Mutating a minibinder against a CopG-like protein

The target is a CopG-like ribbon-helix-helix domain-containing protein from an unclassified Microcoleus, possibly just one domain of it: MYASKQAMPSKKPVITIRVNPEEYEVLQEWADSEFRSVPSLVLAFVRKTLLERKQQHPDYRTQQPKSK

The starting binder has 77 residues: SSSLSREEIRKRGILILMKTYVDMIEDLKKNKDDDDDDDVDELINALVDAIKSLAPYTDDPKKAKKFIKKAEKIANS

Predicted starting complex, target first:
């Protein structure tokens, strides 16, 4: 069973989450203890990290070439 | 289920989440489009950072270190 996760606010890539049923049960119980859905729980840490990176590099979103 | 405390659920959940983020990095690398490379690269870097931020909260530091190493390897491939 696959649990789908909503993509970031961007309309480009879709992020897909793959967990087996036993893993999903753990994520569901954890999310319930936080009064969240599983997708909301997964997104929270990703969104937090994206925000922290933006604050440390406020000009990283420009159309200039980026370090790769 | 009847034997797992909230703390055990959270700690197991953190490891599962780290594994899931590694899988996301793999999928993003495979599906990367030339037109969106910079935005996809930033998301990949954020996922690596998210894995690293979760690692101190696990009860299995060896597995957490392996997830970090794998995430960095895939992100730099």
């Amino acid at each position: 069973m696959y649990a789908s996760k909503q993509a970031m606010p961007s309309k480009k890539p879709v992020i897909t989450i793959r967990v087996n049923p036993e893993e999903y049960e753990v994520l569901q119980e954890w999310a319930d203890s936080e009064f969240r859905s599983v997708p909301s729980l997964v997104l929270a840490f990703v969104r937090k990290t994206l925000l922290e990176r933006k604050q440390q590099h406020p000009d990283y979103r420009t159309q200039q070439p980026k370090s790769k | 289920s009847s034997s797992l405390s909230r703390e055990e659920i959270r700690k197991r959940g953190i490891l599962i989440l780290m594994k899931t983020y590694v899988d996301m990095i793999e999928d993003l690398k495979k599906n990367k489009d030339d037109d969106d490379d910079d935005d996809v690269d930033e998301l990949i870097n954020a996922l690596v950072d998210a894995i690293k931020s979760l690692a101190p909260y696990t009860d299995d530091p060896k597995k957490a270190k392996k997830f970090i190493k794998k995430a960095e390897k895939i992100a730099n491939s």

The site is mostly helical. The binder's first helix lays Ile9, Ile14, Ile16, Leu17 and Tyr21 across a hydrophobic surface that includes target Val26, Trp30, Val42 and Phe45, then continues to the target loop spanning Ile15 to Arg18. Its second helix meets target Phe45, Thr49, Leu50 and Arg53.

All structures and outcomes here are a prediction model's reading of the interface, not laboratory measurements. Each mutant is made from, and compared with, the best binder so far, called the baseline.

D38E/D41L has a neutral predicted effect and is not kept. Neither helix 2 aspartate has a steady partner on the target. Afterwards, Glu38 only grazes target Arg61, and Leu41 still makes no lasting contact.

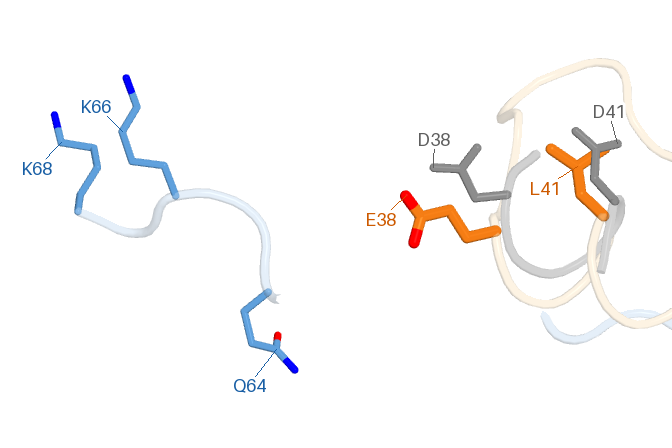
D38E/D41L with target Gln64, Lys66 and Lys68, showing old side chains in gray, new ones in orange and target residues in blue. Throughout, dashed lines are the polar contacts of just the one model drawn; only those that persist from model to model count as bonds in the text.

L17Q/L28S is far inferior by the score. Binder Leu17 sits among target Trp30, Val42 and Phe45, while binder Leu28 is off the interface. The mutant cannot be placed reliably. A polar amide probably suits that greasy patch poorly, though losing Leu28 may also matter.

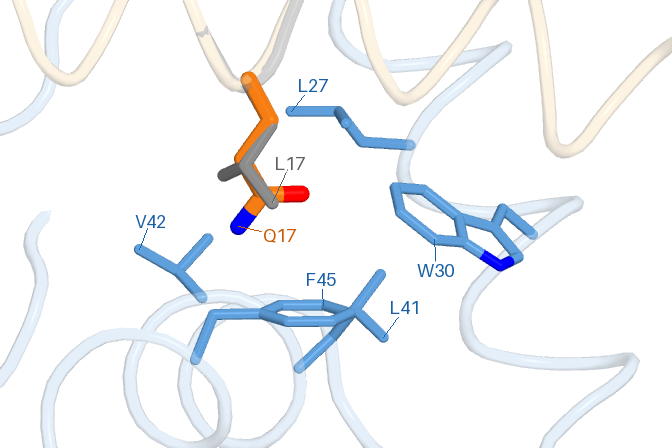
L17Q, overlaid on the baseline pose, with target Trp30, Val42 and Phe45.

L28A/A46S is expected to be a much weaker binder. Position 46, in helix 2, trades packing against target Leu50 for a hydrogen bond to target Arg53, and binder Tyr21 loses its hold on target Val42's backbone and on target Phe45. Position 28 has no steady contact either way, so any cost of shortening it may lie in the binder's own fold.

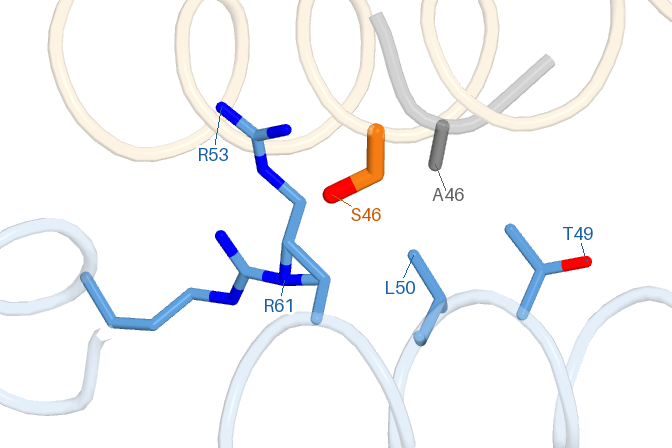
A46S with target Thr49, Leu50 and Arg53.

For E42F/L47I the predicted effect is positive, and it becomes the baseline. Binder Glu42 formed a salt bridge with target Arg53, whereas the phenylalanine lies against target Leu50, Arg53, Lys54 and His57. The long hydrocarbon stems of arginine and lysine plausibly make a good bed for a ring. Further along helix 2, Ile47 settles onto target Val46, which the leucine only brushed. Either mutation could supply the gain.

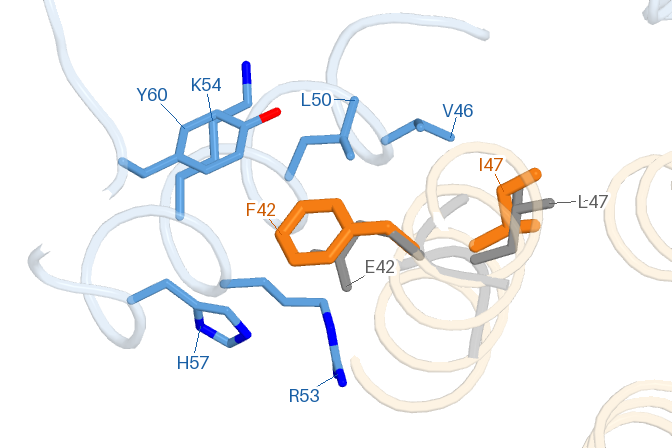
E42F/L47I with target Val46, Leu50, Arg53, Lys54 and His57.

N31I/D49S is inferior by the score. Binder Ser49 still touches target Thr49, but the aspartate's salt bridge to target Arg53 becomes a hydrogen bond, and binder Asn45 leaves that arginine. Ile31, in helix 1, merely skims target Pro13 and Val14, so the lost charge pair is the likelier cause.

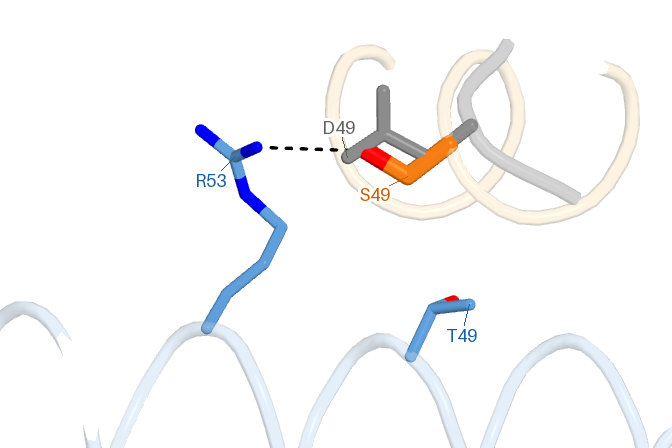
D49S with target Thr49 and Arg53.

R6L/D38P is expected to be a stronger binder and is carried forward. Early in helix 1, Leu6 rests on target Ser33, where the arginine had no steady contact, while Pro38 in helix 2 just reaches target Tyr60. Binder Ile9, Leu17 and Asp39 gain contacts with target Val26, Leu27 and Arg61, respectively. Both helices may be seated better, but the credit cannot be divided.

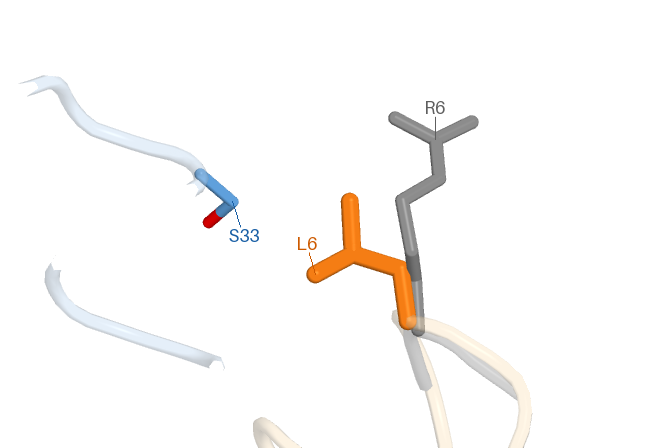
R6L with target Ser33.

R10I/I14Y is level by the score, so the baseline stands. Both helix 1 positions lean on target Trp30 before and after, and the tyrosine also reaches target Phe45. This edge seems to accept different side chains that offer nonpolar surface.

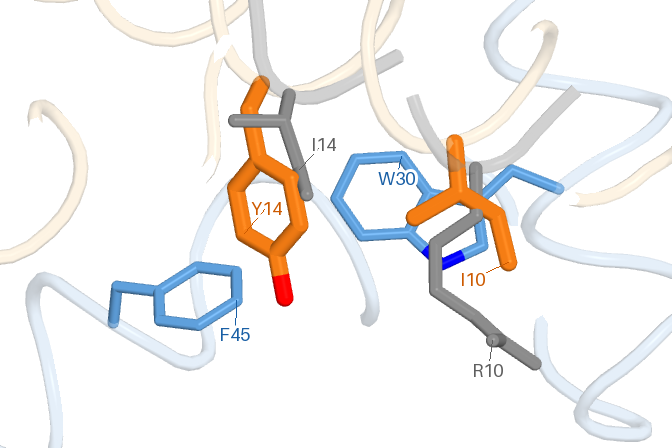
R10I/I14Y with target Trp30 and Phe45.

The predicted effect of Y21K/F42Y is strongly negative, and no dependable binding arrangement emerges. Binder Tyr21 had hydrogen-bonded to the backbone of target Val42 while covering target Val42, Phe45 and Val46. Putting a charge there looks more damaging than adding a hydroxyl to binder Phe42, although the two are not tested separately.

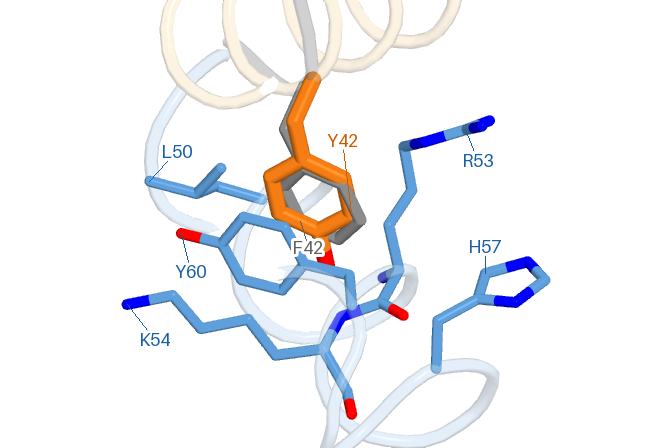
F42Y, overlaid on the baseline pose, with target Leu50, Arg53, Lys54, His57 and Tyr60.

D37L/D49E is far inferior by the score. Binder loop position 37 stays clear of the target. Binder Glu49 keeps the charge and still touches target Arg53, but loses the salt bridge and the contact with target Thr49. The bridge from binder Asp27 to target Arg18 also goes. The extra methylene may misplace the carboxylate, or the leucine may disturb the loop.

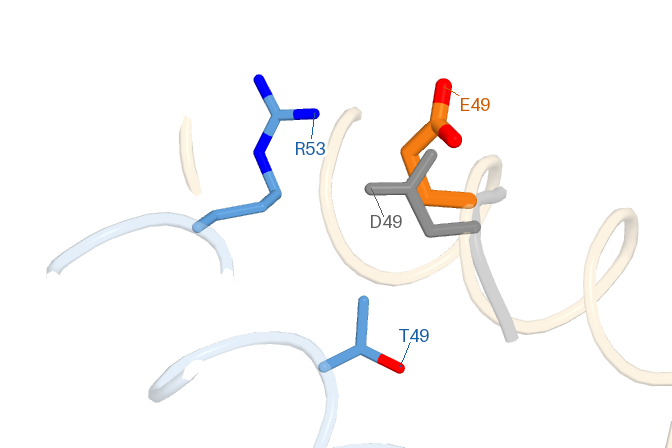
D49E with target Thr49 and Arg53.

D23N/S77Q is expected to bind about as well as the baseline and is set aside. Position 23, in helix 1, lies against target Arg18 as either acid or amide, suggesting that its charge is dispensable. The binder's terminal residue remains out of contact.

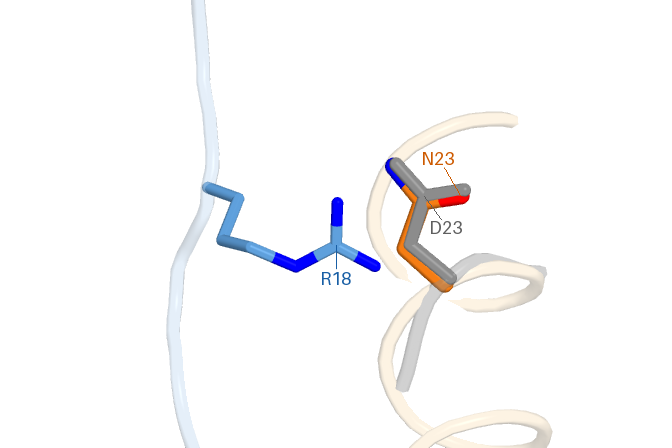
D23N with target Arg18.

With N45L/A46V, the predicted effect is negative. Binder Leu45 hardly reaches target Arg53, on which the asparagine rested. The new valine touches target Val46, Thr49 and Leu50 but lacks the alanine's backbone hydrogen bond to that threonine, and binder Asp39 loses contacts with target Tyr60 and Arg61. Extra bulk may nudge helix 2 outward, and a new salt bridge from binder Asp33 to target Lys11 does not compensate.

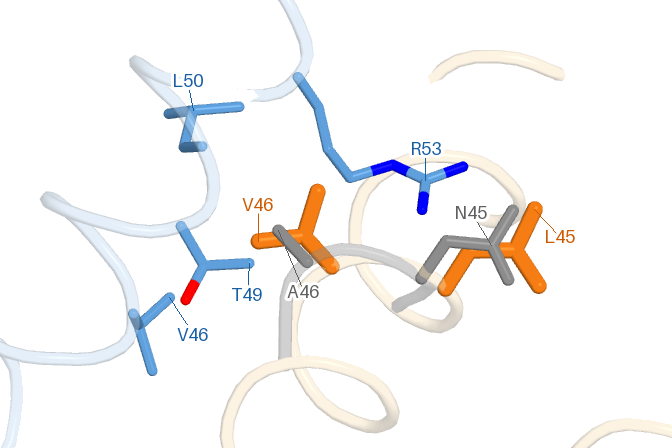
N45L/A46V with target Val46, Thr49, Leu50 and Arg53.

L17Y/D34Y is expected to be a far weaker binder, with no trustworthy placement on the target. In the baseline, binder Leu17 is surrounded by target Leu27, Trp30, Val42 and Phe45, whereas Asp34, in the binder's loop, has no steady partner. Tyrosine is probably too large or too polar for that pocket.

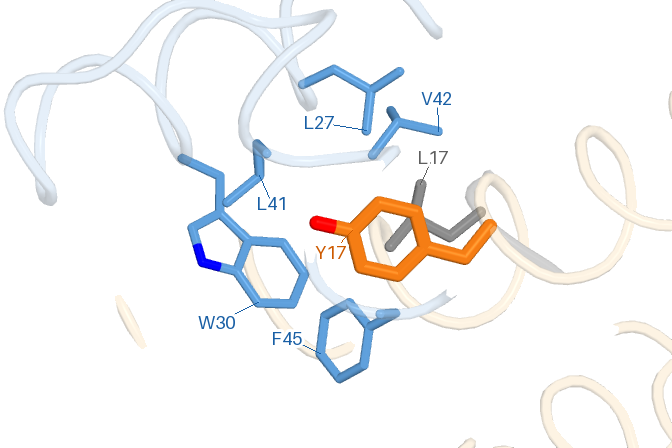
L17Y with target Leu27, Trp30, Val42 and Phe45.

I9R/I16Y has a large negative predicted effect. In helix 1, Ile9 had covered target Val26, Glu29 and Trp30, and Ile16 target Glu23, Val26 and Leu27. The mutant's position is too uncertain to read contacts from, but a charge and a bulky ring could each spoil this close packing.

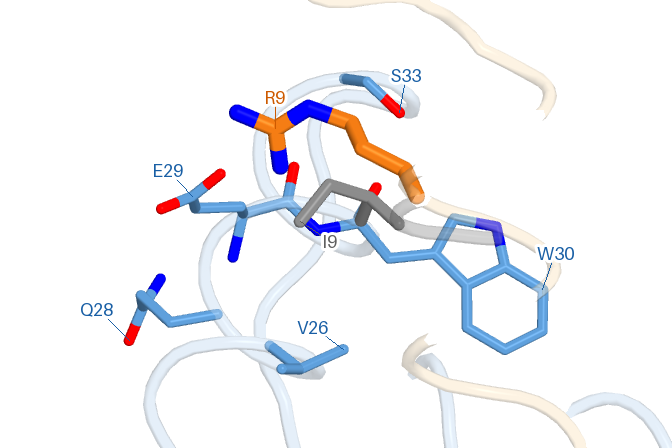
I9R, overlaid on the baseline pose, with target Val26, Glu29 and Trp30.

By the score, L17F/A50F is greatly inferior, and it too lacks a convincing bound structure. Binder Leu17 and Ala50 approach target Phe45 from different helices, with the alanine also against target Val46. Both replacements are hydrophobic, which points to crowding at one or both positions.

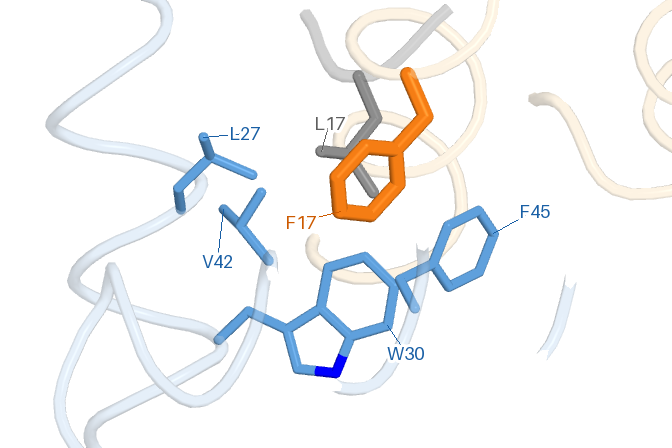
L17F with target Leu27, Trp30, Val42 and Phe45.

L6R/F42E, which restores two starting residues, is expected to be a weaker binder. Binder Arg6 keeps the contact with target Ser33. Binder Glu42 regains its salt bridge to target Arg53 but gives up target Leu50, Lys54, His57 and Tyr60, and helix 1 sheds some packing as well. The missing ring is a plausible cause.

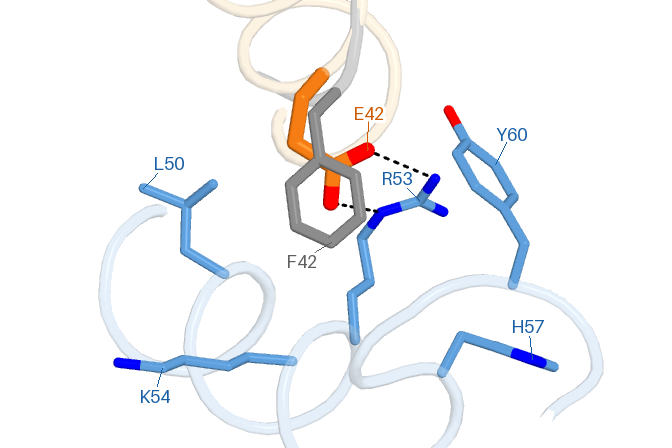
F42E with target Leu50, Arg53, Lys54, His57 and Tyr60.

D33K/F42E is likewise inferior by the score. The binder's loop loses only a glancing touch with target Lys11, while Glu42 again engages target Arg53 alone. Since binder Leu6 is retained here, this strengthens the case for Phe42 without strictly isolating it.

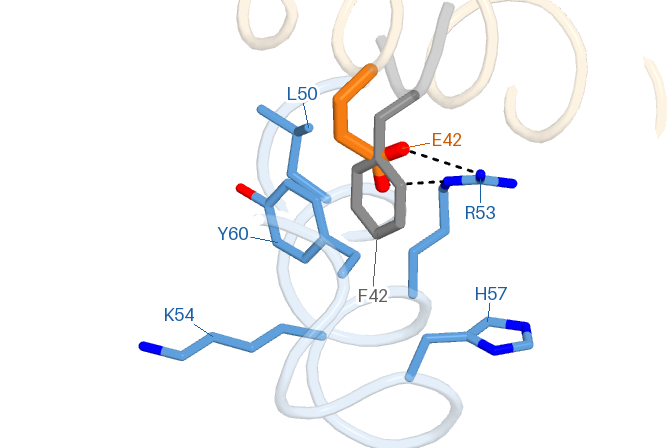
F42E beside target Leu50, Arg53, Lys54, His57 and Tyr60.

The best design is R6L/D38P/E42F/L47I, which is superior to the start by the score and has a confidently predicted interface: SSSLSLEEIRKRGILILMKTYVDMIEDLKKNKDDDDDPDVDFLINAIVDAIKSLAPYTDDPKKAKKFIKKAEKIANS

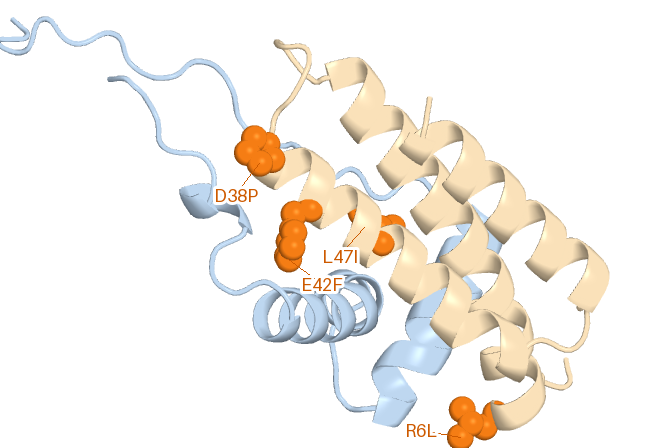
The final complex, with the target in pale blue, the binder in pale orange and the R6L/D38P/E42F/L47I side chains as orange spheres.

Against this target, the predictions favor a closely fitted hydrophobic face, though paired mutations make each assignment an inference. On binder helix 1, that means aliphatic residues at 9 and 16, leucine at 17 between target Trp30 and Phe45, and tyrosine at 21 for both packing and a backbone hydrogen bond. On helix 2, they favor phenylalanine at 42 over a salt-bridging glutamate, small alanines at 46 and 50, and aspartate at 49 to pair with target Arg53. Binder Leu6, Pro38 and Ile47 accompany the gains, while positions 10, 14 and 23 tolerate the substitutions tried. The changes to avoid are added charge, polarity or bulk in the hydrophobic center, loss of the Asp49 salt bridge and, possibly, trimming binder Leu28.